Substitutions in an antibody Fv designed against the CHD1L BRCT domain

The target was the BRCT domain of zebrafish (Danio rerio) chromodomain-helicase-DNA-binding protein 1-like.

Target sequence: GLADFMRGVHVYFYNMAATEKKKLTRYLITYDGDEEDLMSSHVTHIVGEVESPVHKQELQDLLHQYPQALLVKKNWLESCFASQRKVSVSKYVI

Starting Fv, with heavy (H:) and light (L:) chains each numbered sequentially: VH: EVQLVESGGGLVQPGGSLRLSCAASGFTEDYFFLHWVRQAPGKGLEWVAGIKNLQDITYYADSVKGRFTISADTSKNTAYLQMNSLRAEDTAVYYCARIKEGEGLGLGYWGQGTLVTVSS VL: DIQMTQSPSSLSASVGDRVTITCRASQDIDDALAWYQQKPGKAPKLLISWANKLQSGVPSRFSGSGSGTDFTLTISSLQPEDFATYYCQQFLKLPLTFGQGTKVEIK

A model of the two together, with the target as the first chain:
């Protein structure tokens, strides 16, 4: 059977290009993670990048409203998939 | 075996200060979302403050905002609660607690508690 | 802030009885609810998260149900070791808020 190292990982993608989001979602689901279309208390990770003051403020507001969520770079997902395991978030936390 | 150990409680007069520590051991992740929860004698549980160590984001209950400061030292796996301008109503057992992955803000790990008594 | 109201505040029951504790939130919290057990002199212990997700090592006689504003903790067959105070806690929003507690005493 397929590896399930993303089980329990619920990703909300912030301001990501549709093609890249689609690719990452496919891998995420393949390894038993979930993509969340709406921000909610079940989201574990917000995946995106801060590219402007508007993005920074929006993300700060989301993290305040959903304190359980952790903001990480997409490279965290890429590293998990490349390593075939759930790697530590430490280097990827924004 | 994971462990959280609080220290720094004691007897203090109103207006005084105390600093509580919460030392963690046995955890494998550098990231933590740690909370202080207090319980006045014979009373229920009251959330006080929380910290995400890697993002350095802090949260406070209105009752302690401006008087208490939560902080963390990731290299020592330790969190702190600096309590200033203490009042009689701050008398409680103070627990540190950490969320457990996958449980939202459910507090899966707790220390044994440290007693703070504020009395003249 | 979201206020949590538990009932009853205390109850007495016999070993083997089915015990039900209720918790009501002042606003819709979906399933963002936890239940804790606390024995005298000890820290609380997480029993249930997400309203009905039983924690590892917790006996199957404990169960949770509900969503929205009304939640229930059930102990299907009360045991002597279940003598404790139980708290619900919402975790939809900060500040985290707890119910007042329900003390369960064995007759």
């Amino acid at each position: 059977g397929l590896a399930d190292f993303m089980r329990g990982v619920h990703v909300y993608f912030y301001n990501m290009a549709a093609t890249e989001k689609k690719k990452l979602t496919r891998y995420l689901i393949t390894y038993d993670g979930d993509e969340e279309d709406l921000m909610s208390s079940h989201v574990t990770h917000i995946v995106g990048e801060v590219e402007s003051p508007v993005h920074k403020q929006e993300l700060q507001d989301l993290l305040h409203q959903y304190p359980q969520a952790l903001l990480v770079k997409k490279n965290w997902l890429e590293s998990c998939f490349a390593s075939q395991r759930k790697v530590s978030v430490s280097k990827y936390v924004i | 075996e994971v462990q959280l150990v609080e220290s720094g409680g004691g007897l203090v007069q109103p207006g005084g200060s105390l600093r509580l520590s919460c030392a963690a051991s046995g955890f494998t992740e550098d990231y933590f979302f740690l909370h202080w929860v207090r319980q006045a004698p014979g009373k229920g549980l009251e959330w006080v403050a929380g910290i995400k160590n890697l993002q350095d984001i802090t949260y406070y209950a209105d009752s302690v905002k401006g008087r208490f400061t939560i902080s963390a030292d990731t290299s020592k796996n330790t969190a702190y609660l600096q309590m200033n301008s203490l009042r009689a109503e701050d008398t409680a057992v103070y627990y540190c607690a950490r969320i457990k992955e996958g449980e939202g803000l459910g507090l899966g790990y707790w220390g044994q508690g440290t007693l703070v008594t504020v009395s003249s | 802030d979201i206020q949590m109201t538990q009932s009853p505040s205390s109850l007495s029951a016999s070993v083997g009885d089915r015990v039900t504790i209720t918790c009501r939130a002042s606003q819709d919290i979906d399933d963002a609810l936890a239940w804790y057990q606390q024995k005298p002199g000890k820290a609380p212990k997480l029993l249930i998260s997400w309203a009905n997700k039983l924690q590892s090592g917790v006996p199957s006689r404990f169960s949770g149900s509900g969503s929205g504003t009304d939640f229930t903790l059930t102990i299907s067959s009360l045991q002597p070791e279940d003598f404790a105070t139980y708290y619900c806690q919402q975790f939809l929003k900060l500040p985290l808020t707890f119910g007042q507690g329900t003390k369960v005493e064995i007759k």

All structures and effects reported here were computed by modelling the complex, and none was measured.

The first mutant was H:Q55K/L:D31S. H:Gln55 in CDR-H2 had packed against target Leu70 and Val93, and L:Asp31 in CDR-L1 had hydrogen-bonded to target His42. Predicted binding was down relative to the baseline, here the starting design. The mutant could not be placed reliably on the target. A charge beside a hydrophobic patch, or removal of the carboxylate facing His42, may have been responsible.

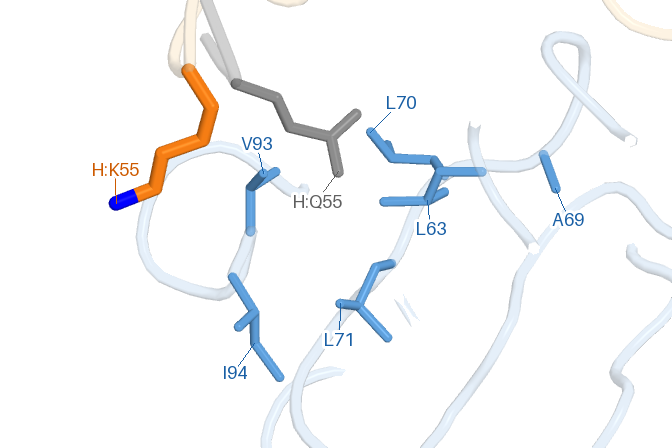
H:Q55K near target Leu70 and Val93, with the old side chain in gray, the new one in orange and target residues in blue. The close-ups each come from a single predicted structure, whose polar contacts are dashed; only those that persist from model to model count as bonds in the text.

L:D31R/L:W50T changed both the partner of target His42 and the CDR-L2 tryptophan that lay against target Ser41 and His42. The models indicated a large loss in affinity, with no dependable binding geometry. Arginine reverses the charge at L:31 and threonine offers far less surface than an indole, so both probably weakened the hold on this loop.

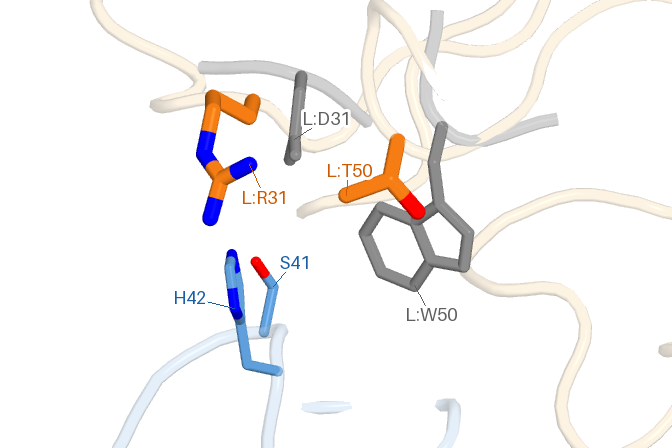
L:W50T and L:D31R beside target Ser41 and His42.

In H:E29W/H:L54D/H:L105A, the original H:Glu29 had grazed target Ser88 and Val89, H:Leu54 had packed against Ser90 and Val93, and H:Leu105 in CDR-H3 had covered Pro67 and Gln68. These substitutions sharply lowered predicted affinity and left the pose uncertain. Replacing one contacting leucine with a charge and shortening the other plausibly cost nonpolar packing, although the bulky tryptophan may also have interfered.

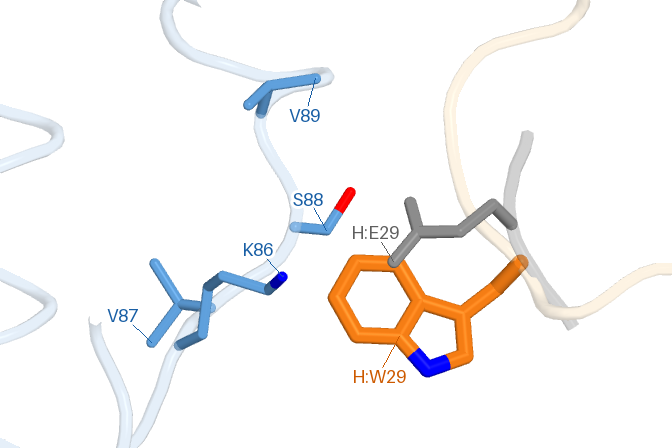
H:E29W beside target Lys86, Val87, Ser88 and Val89.

H:E101R/H:G106Y altered CDR-H3, where H:Glu101 had formed a salt bridge with target Lys86 and H:Gly106 had no persistent contact. The prediction was strongly reduced binding, and no clear complex emerged. Arginine may have repelled Lys86, or tyrosine may have been too large for the glycine's place in the loop.

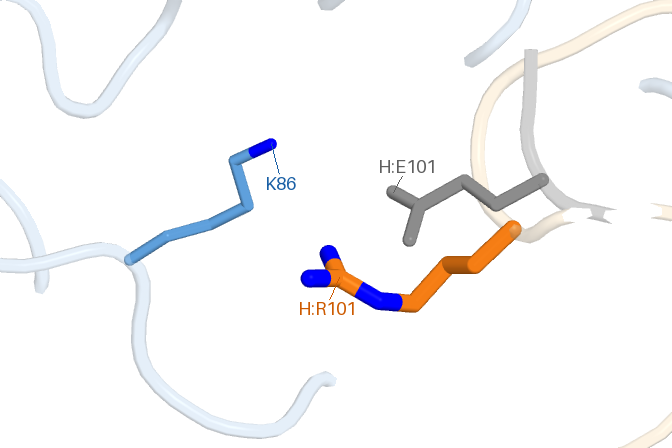
H:E101R opposite target Lys86.

H:F33L/H:L54M replaced the CDR-H1 phenylalanine resting on target Pro67 and the leucine touching Ser90 and Val93. Predicted binding was flat, and the baseline was retained. H:Leu33 still met Pro67, while H:Met54 kept Val93 but not Ser90. Target Leu63 gained a backbone hydrogen bond from H:Lys52 and packing from H:Gln55 and H:Ile57. These hydrophobic replacements apparently preserved enough packing, but the added contacts brought no net benefit.

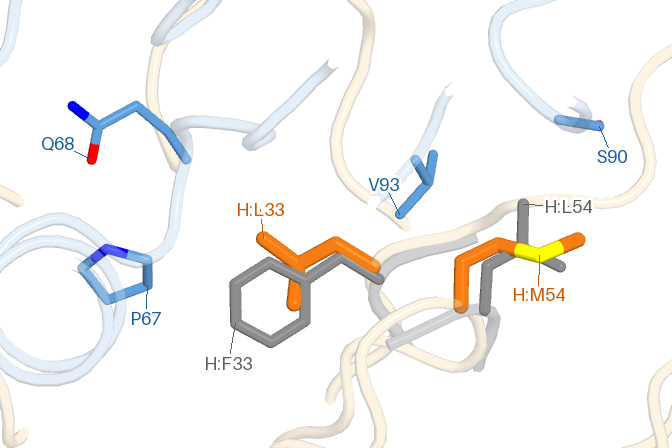
H:L54M and H:F33L with target Pro67, Gln68, Ser90 and Val93.

H:D30S/H:L54G shortened H:Asp30, which had only brushed target Ser90, and removed the leucine side chain from Ser90 and Val93. A loss in affinity was predicted, and the new contacts could not be assigned. Glycine leaves nothing to pack against Val93, a reasonable explanation, though loss of the aspartate could also have mattered.

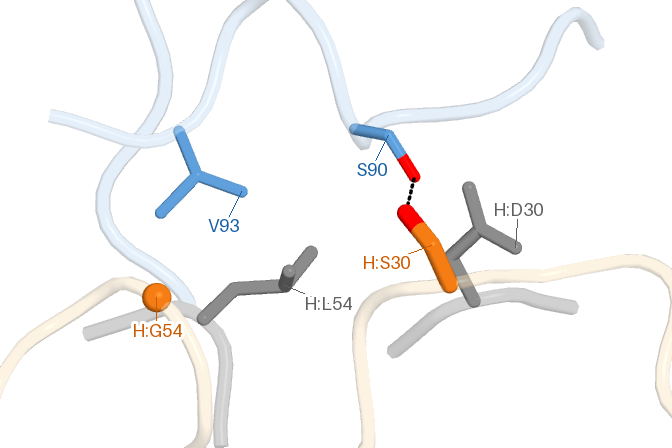
H:L54G and H:D30S near target Ser90 and Val93.

H:E29N/H:F33W/H:Y59E changed the glutamate at the edge of target Ser88 and Val89, along with the two aromatic residues on Pro67. Predicted affinity was essentially unchanged, and the mutant was not adopted. H:Trp33 packed on Pro67 and hydrogen-bonded to its backbone, H:Glu59 just reached target His64, and H:Asn29 made no lasting contact. H:Asp30 gained a hydrogen bond to Ser88, while H:Lys52 lost its packing on Pro67 and H:Leu54 left Ser90. Gains and losses may have cancelled.

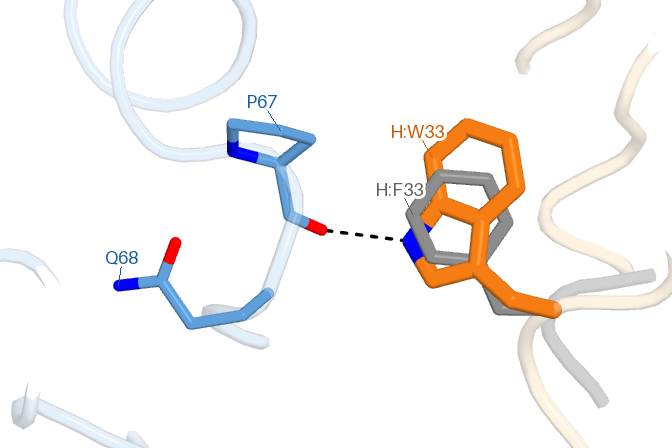
H:F33W beside target Pro67 and Gln68.

H:L54I/H:Y59M/H:G104L replaced the leucine on target Ser90 and Val93, the tyrosine on Pro67, and a CDR-H3 glycine that skirted Gln68. Binding was predicted to be greatly reduced, with no well-defined pose. Since H:Tyr59 had already proved replaceable in one combination, likelier causes were crowding at H:104 or a poor fit of β-branched isoleucine where leucine and methionine had been accommodated.

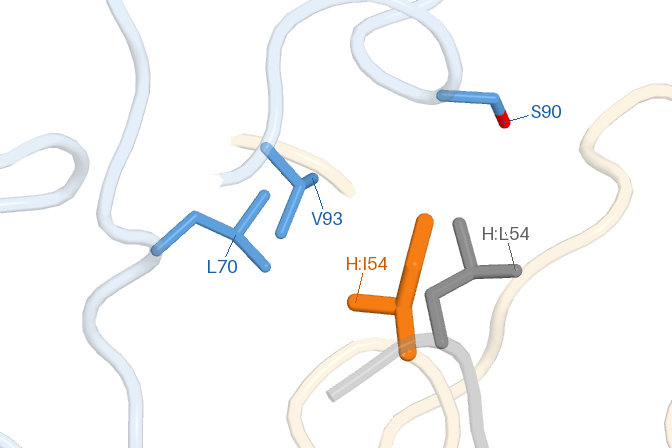
H:L54I near target Leu70, Ser90 and Val93.

H:Y59D/H:L105R put charges in place of the tyrosine on target Pro67 and the leucine on Pro67 and Gln68. Modelled binding fell below the baseline, and the complex was poorly defined. Glutamate had been tolerated at H:59, albeit alongside H:Trp33, so the loss of leucine's compact nonpolar contact was the more likely cause.

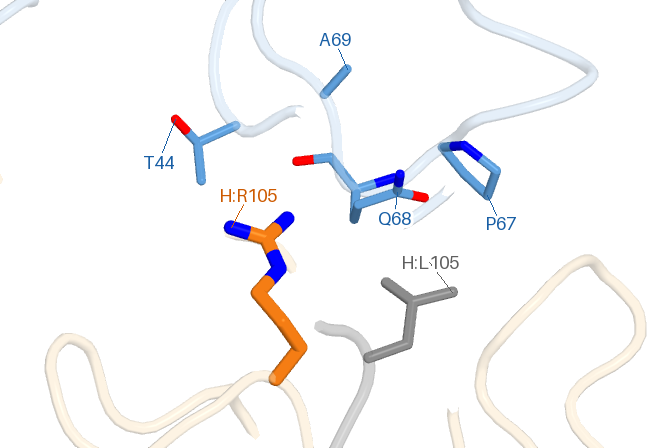
H:L105R, laid onto the baseline pose, near target Thr44, Pro67, Gln68 and Ala69.

In H:Q55P/H:E103N/L:F91Y, only the original glutamine had made steady contacts, with target Leu70 and Val93. The models indicated a gain in affinity, and this mutant became the baseline. H:Pro55 packed against target Leu63, while H:Asn103 and L:Tyr91 stayed out of regular contact. H:Asp30 gained a hydrogen bond to Ser88, but H:Lys52 lost its bonds to the Pro67 and Ala69 backbone, and H:Leu54 no longer touched Ser90. Proline may have stiffened CDR-H2 and suited the nonpolar surface better than glutamine or lysine, although its contribution was not isolated.

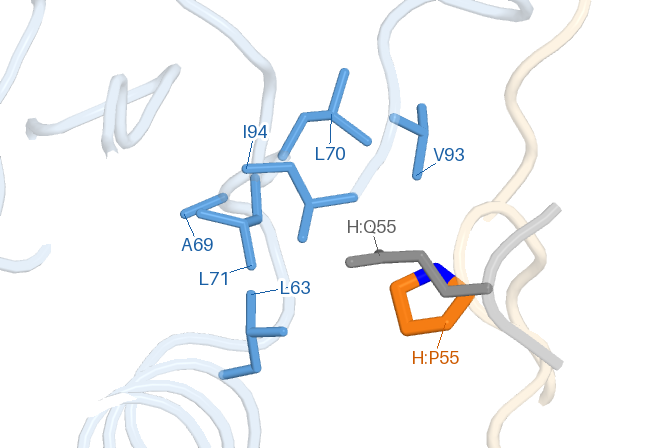
H:Q55P among target Leu63, Ala69, Leu70 and Val93.

H:K52R/L:D31E retained both charges while enlarging the lysine that packed on target Pro67 and the aspartate that both packed against and hydrogen-bonded to His42. The pair lowered predicted affinity. H:Arg52 hydrogen-bonded to the backbone of Pro67 and Ala69, and L:Glu31 kept the bond to His42, but both packing contacts disappeared. Close fit may therefore have mattered more here than additional hydrogen bonds.

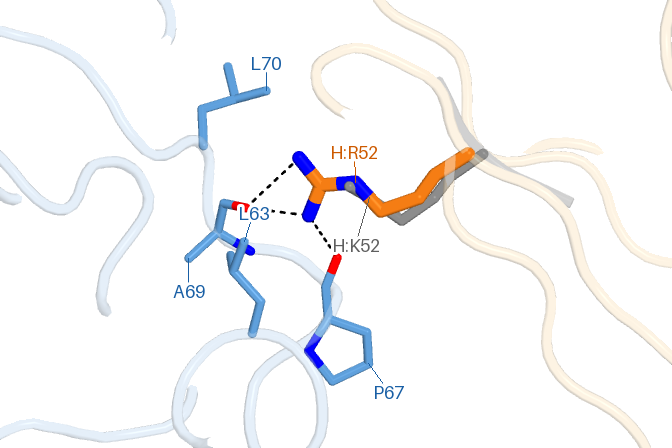
H:K52R near target Leu63, Pro67, Ala69 and Leu70.

H:E101I/H:G106A replaced the glutamate paired with target Lys86 and the noncontacting CDR-H3 glycine. The prediction was enhanced binding, and both substitutions entered the baseline. Neither new residue touched the target consistently. H:Tyr31 gained a hydrogen bond to the backbone of target Gln68, and H:Pro55 lost contact with Leu63. The salt bridge was thus dispensable, suggesting that the earlier H:E101R/H:G106Y result reflected repulsion or bulk. The gain may have come from a better-ordered loop.

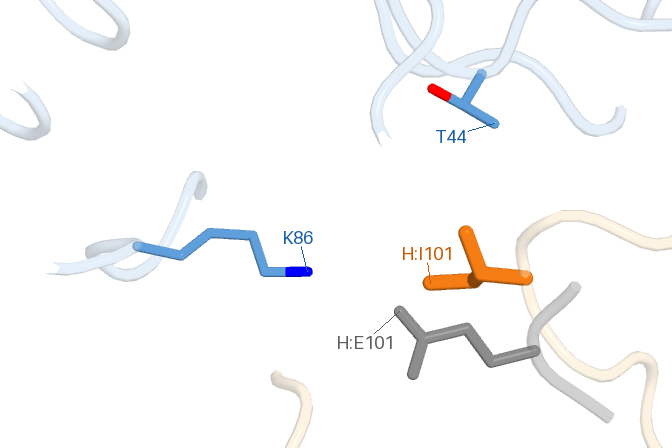
H:E101I with target Thr44 and Lys86.

H:G104F/L:L94F introduced rings at the glycine bordering target Ser41 and Gln68 and at a CDR-L3 leucine now only grazing Pro67. A large loss in affinity was predicted, and the Fv found no reliable placement. As with the earlier leucine at H:104, the side chain may have lacked room, or the loop may have required glycine's backbone flexibility. An effect of L:Phe94 could not be excluded.

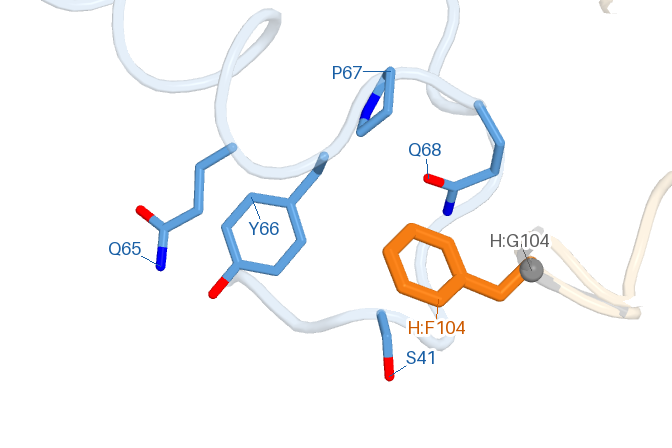
H:G104F near target Ser41, Tyr66, Pro67 and Gln68.

H:D30H/H:F33P/H:G104R changed the aspartate now hydrogen-bonded to target Ser88 and Ser90, the phenylalanine on Pro67, and the same glycine beside Ser41 and Gln68. Together they lowered predicted affinity severely, leaving the contacts unresolved. Each was a plausible cause, since histidine removes the carboxylate, proline could distort CDR-H1, and arginine again adds bulk at H:104.

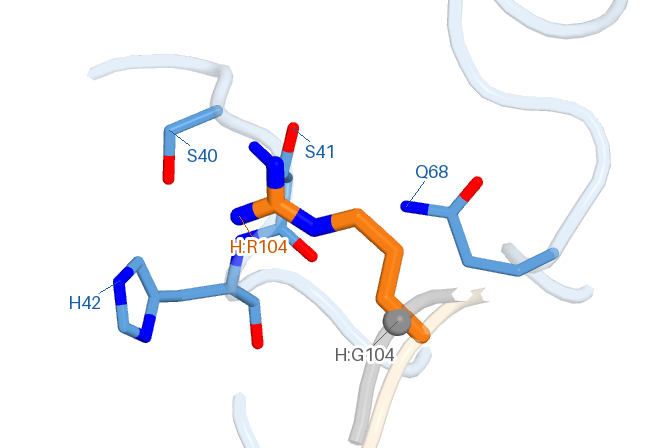
H:G104R, laid onto the baseline pose, near target Ser40, Ser41, His42 and Gln68.

H:D30F/H:F33M again replaced the partner of target Ser88 and Ser90 and the ring on Pro67. Binding was predicted to be much weaker, and no convincing pose was obtained. Because leucine and tryptophan had been tolerated at H:33 in an earlier background, the simpler explanation was that phenylalanine at H:30 could not accept hydrogen bonds from the serines.

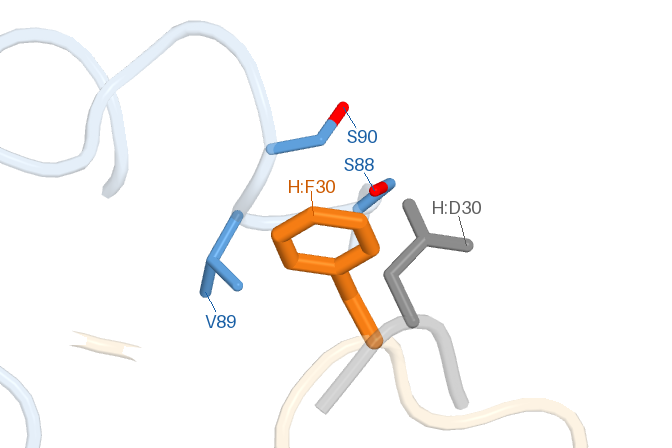
H:D30F beside target Ser88, Val89 and Ser90.

H:G108A/L:K93S altered a CDR-H3 glycine and a CDR-L3 lysine, neither in steady contact with the target. Predicted binding was up on the baseline, and both substitutions were kept. The new residues also stayed clear of the target, and H:Lys52 lost its packing on target Pro67. The contacts did not explain the gain.

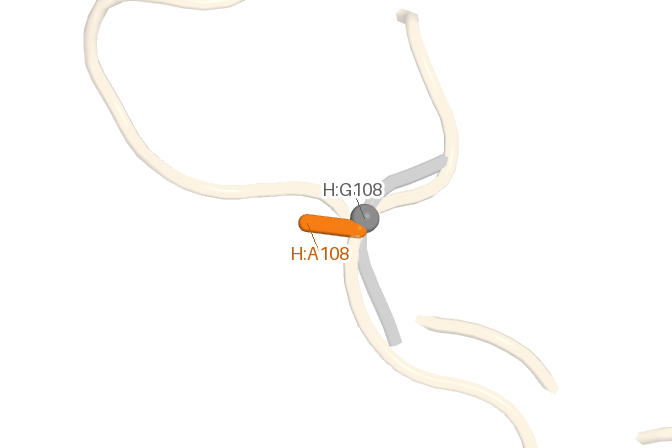
H:G108A, with no target residue close enough to be drawn.

This last mutant was the best overall, carrying H:Q55P/H:E101I/H:E103N/H:G106A/H:G108A/L:F91Y/L:K93S. It was predicted to bind far better than the starting design, with moderate confidence in its interface.

Final Fv: VH: EVQLVESGGGLVQPGGSLRLSCAASGFTEDYFFLHWVRQAPGKGLEWVAGIKNLPDITYYADSVKGRFTISADTSKNTAYLQMNSLRAEDTAVYYCARIKIGNGLALAYWGQGTLVTVSS VL: DIQMTQSPSSLSASVGDRVTITCRASQDIDDALAWYQQKPGKAPKLLISWANKLQSGVPSRFSGSGSGTDFTLTISSLQPEDFATYYCQQYLSLPLTFGQGTKVEIK

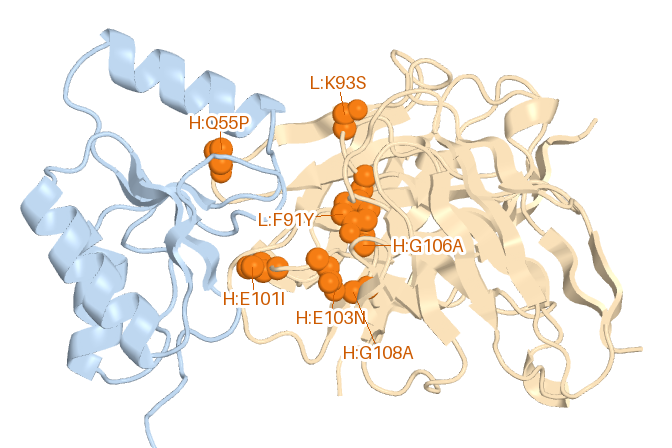
The final complex, with the target in pale blue, the binder in pale orange and side chains differing from the start as orange spheres.

Overall, the predictions favored nonpolar packing over the target's Pro67–Leu70 segment and Val93, flanked by short acidic side chains. In the final model, H:Phe33 covered Pro67 and Gln68, H:Ile99 and H:Leu105 met Gln68, H:Tyr31 lay on Leu70, H:Leu54 on Val93, and H:Ile101 on Thr44. On one flank H:Asp30 hydrogen-bonded to Ser88 and Ser90, and on the other L:Asp31 bonded to His42 while L:Trp50 packed against Ser41 and His42.

The models thus favored aspartate at H:30 and L:31, tryptophan at L:50, phenylalanine, leucine or tryptophan at H:33, leucine or methionine at H:54, leucine at H:105 and glycine at H:104. Gains accompanied proline at H:55, isoleucine at H:101 and alanine in place of the CDR-H3 glycines at H:106 and H:108, and did not require a salt bridge to target Lys86. The changes to avoid were bulk at H:104 or H:106, positive charge at H:55, H:101, H:105 or L:31, and shortening of the contacting leucines. Because every mutant combined substitutions, each of these preferences remained an inference.